Refining a helical minibinder against a Sinorhizobium histidine kinase

A helical surface that mixes leucine, isoleucine and alanine with charged side chains poses a double problem: a binder must cover the nonpolar groups closely without stranding a charge away from water or a partner. The target here, a histidine kinase from Sinorhizobium or possibly one domain of it, presents such a surface.

Target sequence: MSPTTDFIVELIRAAKTGIRGSNRAKDVLIDLHQASAKSDRLAPNEIRDALIDAADVIRTLKIALDGKE

Starting binder, 89 residues: SLKELAKLLIEAGRTYRKLVNKVFPPETLEELKEEMKENEEIAEELEKAVEKIKSEEDMEKAMEIAKKLADSQEKFADKVEEALKKQDQ

Backbone model:
Amino acid sequence: MSPTTDFIVELIRAAKTGIRGSNRAKDVLIDLHQASAKSDRLAPNEIRDALIDAADVIRTLKIALDGKE
Amino acid sequence: SLKELAKLLIEAGRTYRKLVNKVFPPETLEELKEEMKENEEIAEELEKAVEKIKSEEDMEKAMEIAKKLADSQEKFADKVEEALKKQDQ
């Protein structure tokens, strides 16, 4: 897995386990911003893999929003 | 909290669109550009709504915008995935 993919996986984990934990959400956002800044240095296939994983993050967040009371 | 979930949704979408801009040729990006702009506009709307939460009514409006953004970004992700399949050819 590429470093960007590992970062997106951590974002998904944080979204699932730390929705109520604001400190983890802030850490994930900082890491996501840093990964985005590094995207100019990624190979095309690494960017493609990151897109697939980022789509999973977006879908996970949608499910979390749909299920919130 | 809604604020933290909204921030994650906003930042994930912005990161996604940055990656989209770096993986596709200009012709493909032109086809996706209006939806990327539309999604960013909703993200800005959500960002403002979350900052203004002072009442229960504000919270309900922010939740509605968050769900709208999540749905719109999911649909965009579907289109990007179709575009990635074309790129494999």

All structures and effects described here come from computation, and none from experiment. Each trial makes several substitutions in the baseline, the best design so far, so an outcome belongs to the whole set.

Trial 1 combines L19R and E74D. The binder's Leu19, in helix 1, packs against target Ala50 and Leu51, while its Glu74, in helix 3, forms a salt bridge with target Lys62. The pair is expected to reduce affinity sharply, and the baseline stands. No reliable bound arrangement emerges. Arginine may bring charge into a nonpolar patch, and the shorter aspartate may fall short of the lysine.

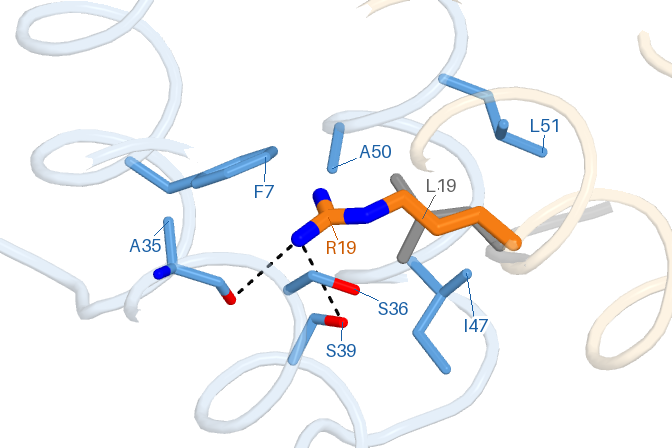
L19R near target Ile47, Ala50 and Leu51, with the old side chain gray, the new one orange and target residues blue. Each close-up shows one of several predicted models, with close polar atoms joined by dashes; the text counts only contacts that most of the models share.

Trial 2 makes L5Y and L19F in helix 1. Leu5 lies against target Ala64, Leu65 and Lys68, and Leu19 against Ala50 and Leu51. This is expected to reduce affinity, so neither is kept. Tyr5 hydrogen-bonds to the backbone of target Leu61, and Phe19 additionally reaches target Leu32, Ala35 and Ser36. However, binder Val23 and Ala66 lose packing, suggesting that the rings displace their neighbors.

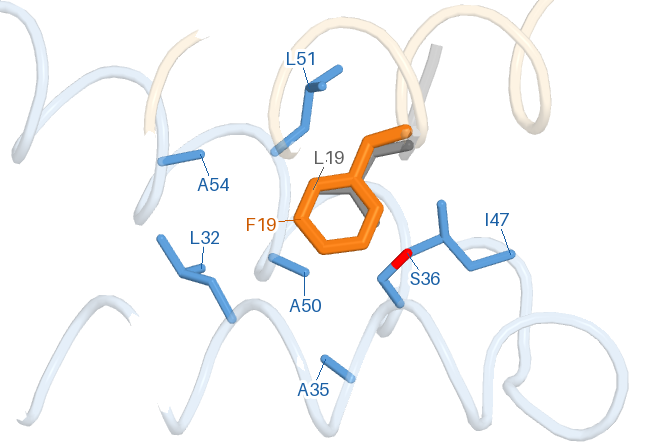
L19F among target Leu32, Ala35, Ser36, Ala50 and Leu51.

Trial 3 introduces K3R, L5K and K7I. Of these binder residues, only Leu5 touches the target steadily, around Leu65. Affinity is expected to stay about the same, and the baseline is retained. Arg3 finds no partner, Lys5 still packs on target Ala64 and Leu65, and Ile7 meets target Leu29. Binder Leu84 leaves target Leu51, so gains and losses may cancel.

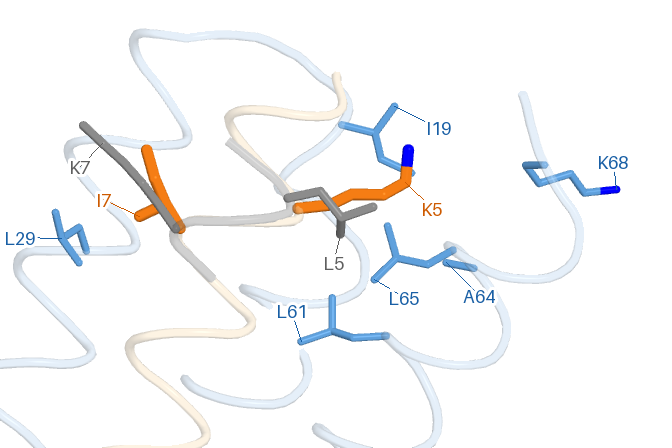
L5K and K7I with target Leu29, Ala64, Leu65 and Lys68.

Trial 4 pairs L19K, at the contact with target Ala50 and Leu51, with Q73M, where the binder's glutamine only grazes target Ile58. A large reduction in affinity is expected, and both are discarded. The complex cannot be modelled with confidence. As with arginine, a positive charge at position 19 is a plausible cause, though neither was tried alone.

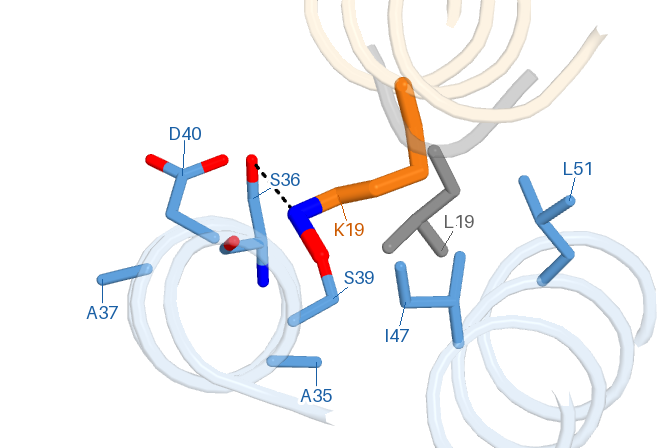
L19K near target Ser36, Ser39, Ile47 and Leu51.

Trial 5 makes K18N and K22Q in helix 1. Lys18 brushes target His33 and Ser36, and Lys22 rests on target Ser39. The substitutions are expected to reduce affinity and are dropped. Without a dependable model the reason is uncertain, but the lysines' reach and charge may suit this polar stretch near target Asp40.

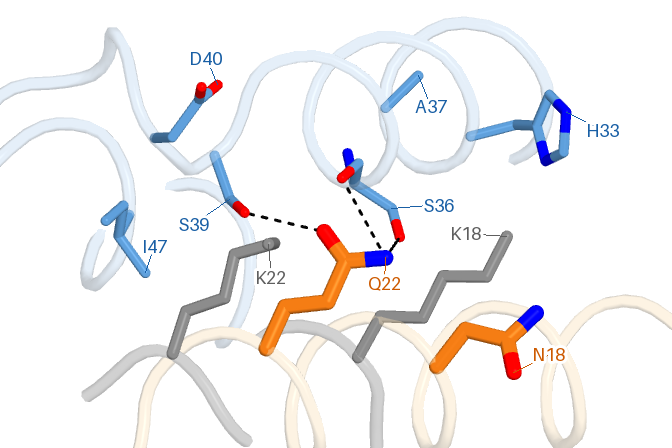
K18N and K22Q beside target His33, Ser36, Ser39 and Asp40.

Trial 6 combines L19F with D78E. Binder Leu19 covers target Ala50 and Leu51, and Asp78, in helix 3, pairs with target Arg59. Affinity is expected to fall, leaving the baseline in place. Phe19 spreads as before, while Glu78 loses the salt bridge. Keeping a charge evidently need not preserve its geometry, although phenylalanine may share the blame.

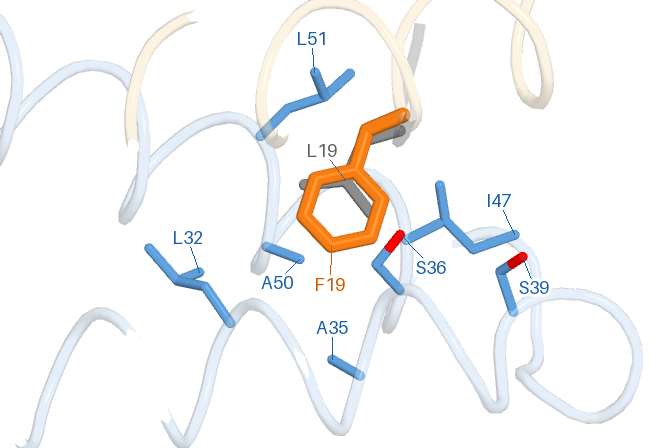
L19F with target Leu32, Ser36, Ala50 and Leu51.

Trial 7 makes L8M and T15I in helix 1, where Leu8 touches target Leu61 and Thr15 touches target Leu32. The pair is expected to enhance affinity and joins the baseline. Met8 keeps Leu61 and adds target Ala25, Lys26 and Leu29. Ile15 extends to target His33 and Ser36, and binder Lys18 now hydrogen-bonds to Ser36. Flexible methionine and the more hydrophobic isoleucine probably fill space left open before, outweighing a lost contact between binder Leu84 and target Leu51.

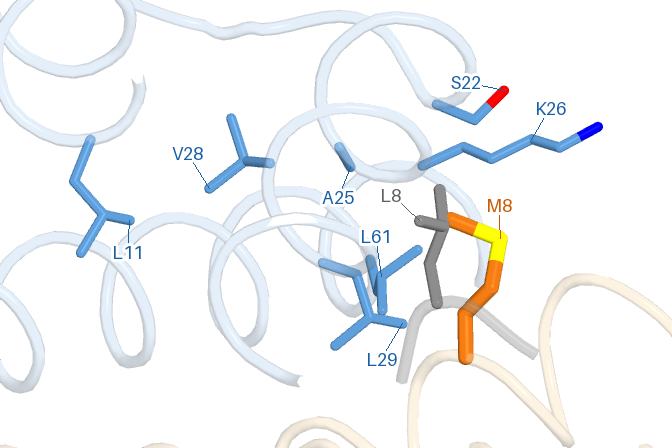
L8M among target Ala25, Lys26, Leu29 and Leu61.

Trial 8 brings L9N, E35D and K52E. Binder Leu9 packs on target Leu61, whereas Glu35 and Lys52, in helix 2, have no stable contact. The set is expected to reduce affinity and is not adopted. Asn9 still touches Leu61, and the other two remain unengaged. A polar amide is probably a poor partner for leucine, though the helix 2 changes could affect the fold.

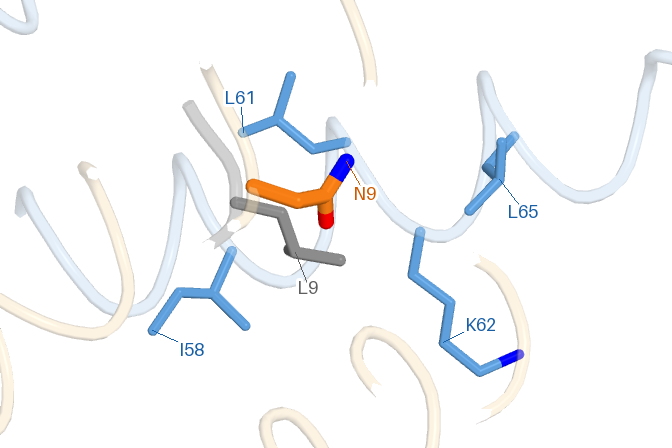
L9N near target Ile58, Leu61 and Leu65.

Trial 9 makes M8F and E74R. Binder Met8 sits between target Leu29 and Leu61, and Glu74 pairs with target Lys62. A steep drop in affinity is expected, so the baseline holds. No trustworthy complex results. A rigid ring may not fit where methionine bends, and arginine would face a like charge.

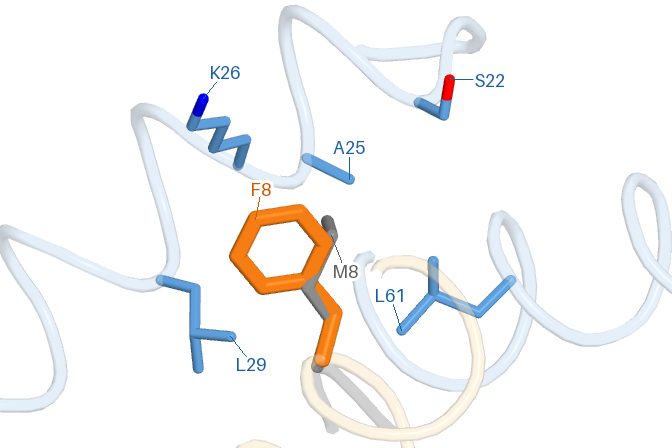
M8F laid onto the earlier design's pose, with target Ala25, Lys26, Leu29 and Leu61.

Trial 10 combines A70I and E74R, at helix 3 residues that both touch target Lys62. These are expected to reduce affinity greatly and are set aside. Again the binder has no clear placement. Repeated losses when Glu74 changes suggest that its length and negative charge matter, while isoleucine may crowd the same lysine.

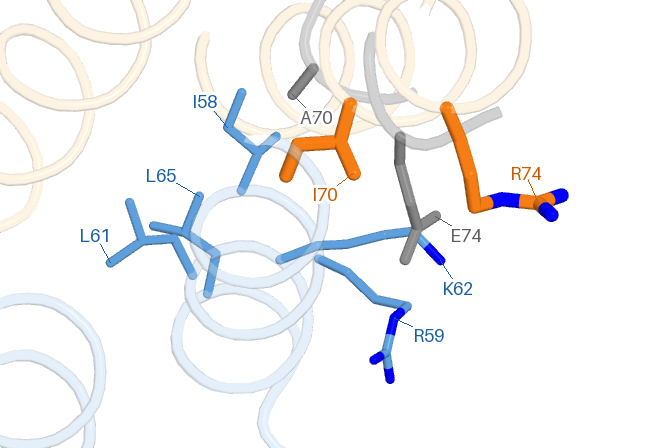
A70I and E74R around target Ile58, Lys62 and Leu65.

Trial 11 makes A12N and V23I in helix 1. Ala12 contacts target Val57, and Val23 contacts target Ile47 and Leu51. Affinity is expected to fall markedly, and neither is kept. Asn12 adds target Leu29 and a hydrogen bond to the backbone of target Ala54, and Ile23 adds target Arg48, but binder Glu74 stops packing on target Lys62. Burying an amide may cost more than its hydrogen bond repays.

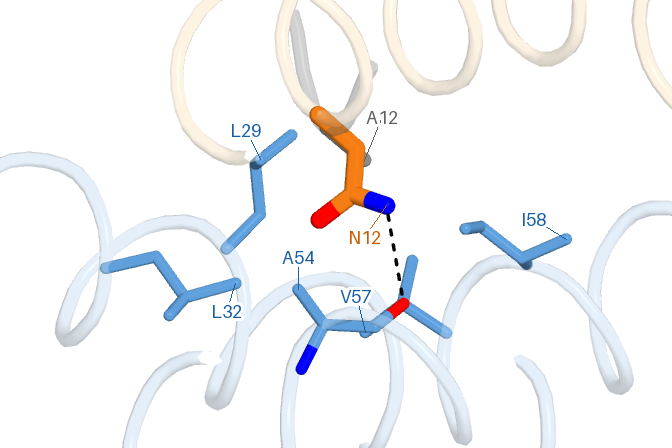
A12N among target Leu29, Ala54 and Val57.

Trial 12 pairs M8N with D71E. Binder Met8 spans target Ala25, Lys26, Leu29 and Leu61, while Asp71 skims target Lys62. The pair is expected to reduce affinity severely and is discarded. The binding mode is unresolved, but short, polar asparagine would probably leave methionine's nonpolar space unfilled.

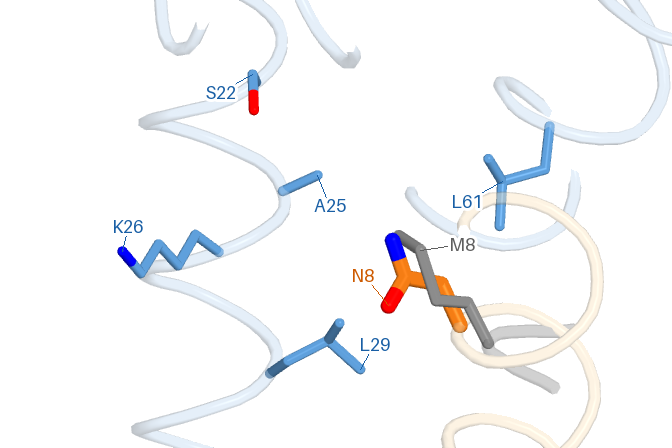
M8N with target Ala25, Lys26, Leu29 and Leu61.

Trial 13 introduces K18Q, V23D and Q87W. Binder Lys18 hydrogen-bonds to target Ser36, Val23 packs on target Ile47 and Leu51, and Gln87 hydrogen-bonds to target Arg48. A large loss of affinity is expected, and the baseline stays. Gln18 and Trp87 make no lasting contact, Asp23 retains only Ile47, and binder Lys22 loses a salt bridge to target Asp40. Lost hydrogen bonds and a carboxylate against nonpolar surface could both contribute.

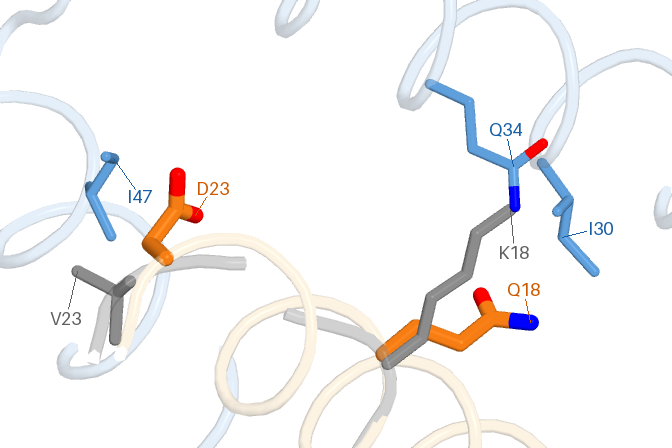
V23D and K18Q, with the old binder laid onto the new pose and target Ile30, Gln34 and Ile47 drawn.

Trial 14 makes L5K and K7I. Binder Leu5 touches target Ala64 and Leu65, while Lys7 has no steady partner. The pair is expected to enhance affinity and enters the baseline. Lys5 keeps those contacts and adds target Leu61, presumably through its hydrocarbon stem. Ile7 packs on target Pro3, Thr4 and Phe7, and binder Glu4, Met8 and Glu11 gain contacts with target Phe7 or Ile8. Recruiting the target's N-terminal helix probably explains the gain. The contrast with trial 3 may reflect the newer baseline or the absence of K3R.

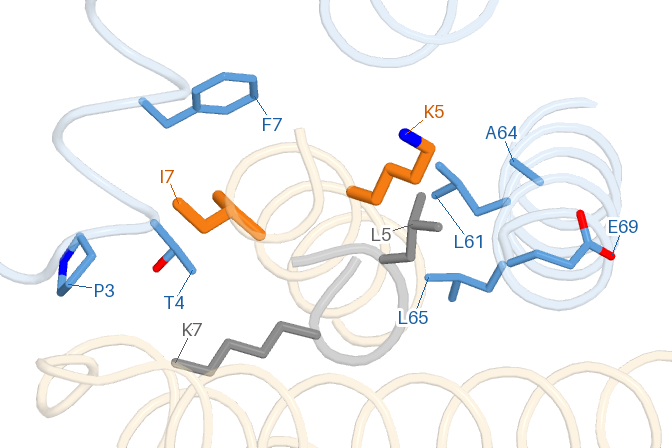
L5K and K7I with target Pro3, Thr4, Phe7, Leu61, Ala64 and Leu65.

Trial 15 combines Y16I, Q73E and A77I. Binder Tyr16 covers target Leu51, Ala54, Ala55 and Ile58, Gln73 touches Ile58, and Ala77 grazes Ala55 and Arg59. The set is expected to reduce affinity and is dropped. Ile16 gives up Ala55, which Ile77 now touches, and Glu73 stays against Ile58. Binder Leu9 and Ala12 also lose packing. The isoleucines may substitute poorly for a broad ring, and the new charge sits by a nonpolar residue.

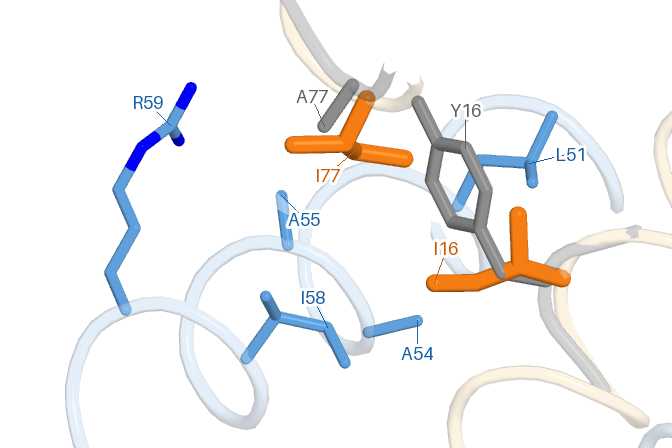
Y16I and A77I near target Leu51, Ala54, Ala55 and Ile58.

Trial 16 makes E11V, V20A and A70G. Binder Glu11 lies on target Ile8 and Leu29, Val20 brushes target Leu51, and Ala70 touches target Lys62. Together they are expected to enhance affinity, and all are carried forward. Val11 packs on target Phe7 and Ile8, while Ala20 and Gly70 make only glancing contact. Binder Glu47 and Val50 reach target Thr4 and Pro3, and Asp71 forms a salt bridge with Lys62, although some packing elsewhere is lost. Removing charge from a nonpolar patch probably helps, and the smaller residues may let the binder settle.

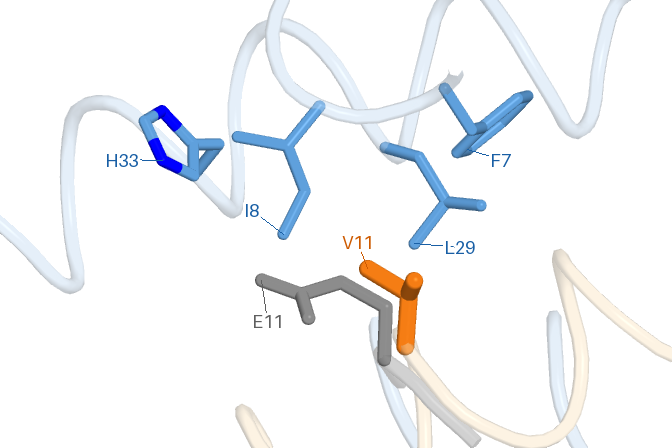
E11V beside target Phe7, Ile8 and Leu29.

Trial 17 introduces I7T, I15E and E44K. Binder Ile7 packs on target Pro3, Thr4 and Phe7, Ile15 packs on target Leu32, His33 and Ser36, and Glu44 has no regular contact. Affinity is expected to drop sharply, so the baseline remains. Thr7 loses Pro3, Lys44 stays unengaged, and binder Val11 leaves target Phe7. Glu15 hydrogen-bonds to His33 and Ser36, which probably fails to offset the weaker nonpolar packing.

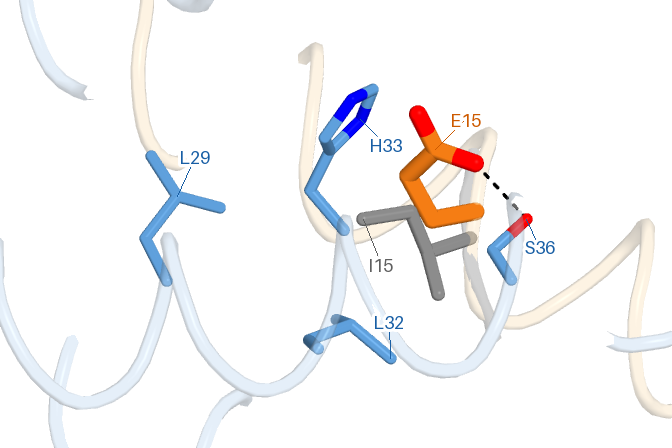
I15E among target Leu32, His33 and Ser36.

Trial 18 makes L9G, I15Y and E81Y. Binder Leu9 contacts target Ile58 and Leu61, Ile15 lies along target Leu32, His33 and Ser36, and Glu81 pairs with target Arg59. These are expected to reduce affinity greatly and are not kept. No credible complex is obtained. Glycine removes packing and can destabilize a helix, Tyr15 may be too bulky, and Tyr81 cannot form the salt bridge.

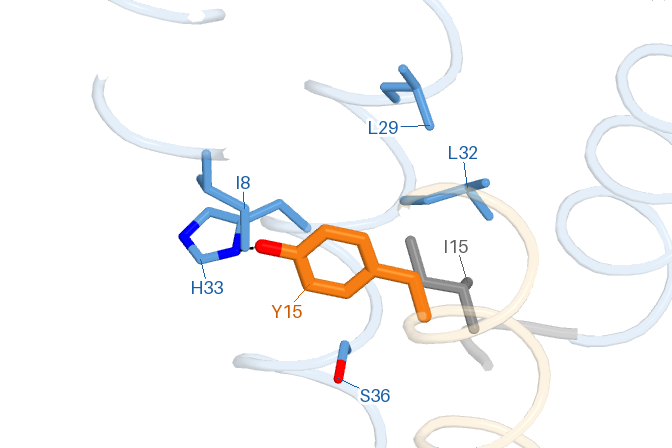
I15Y near target Leu29, Leu32, His33 and Ser36.

The best design is the baseline from trial 16, carrying L5K, K7I, L8M, E11V, T15I, V20A and A70G. Its interface is modelled with confidence, and it is expected to bind far more strongly than the starting binder.

Final sequence: SLKEKAIMLIVAGRIYRKLANKVFPPETLEELKEEMKENEEIAEELEKAVEKIKSEEDMEKAMEIAKKLGDSQEKFADKVEEALKKQDQ

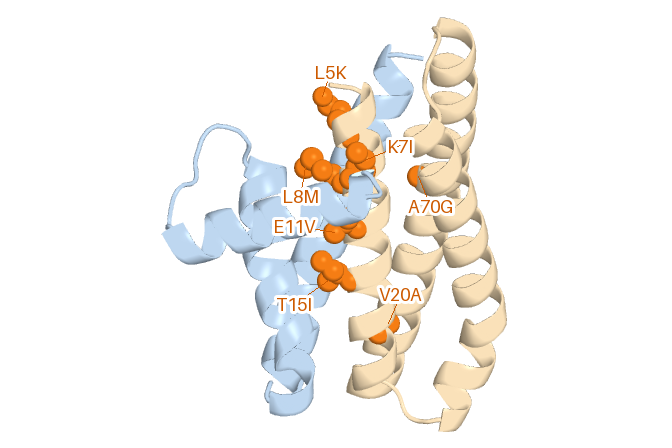
The final complex, with the target pale blue, the binder pale orange and side chains that differ from the start as orange spheres.

The predictions favor a well-fitted nonpolar face on binder helix 1. Ile7 and Val11 cover the target's N-terminal helix around Phe7, flexible Met8 bridges target Leu29 and Leu61, and Ile15 lies on target Leu32. Binder Leu9, Tyr16, Leu19 and Val23 follow the target surface from Leu61 to Ile47, and a small residue suits position 12.

Around this face, the predictions favor charges with the appropriate reach. Binder Lys18 and Lys22 meet target Ser36 and Asp40. On helix 3, Asp71 and Glu74 pair with target Lys62, Asp78 and Glu81 with Arg59, and Asp88 with Arg48. Although no substitution was tested alone, the predictions argue against charged or amide side chains within the nonpolar face, aromatic rings at binder positions 8, 15 and 19, and changes to the length or charge of Glu74 and Asp78.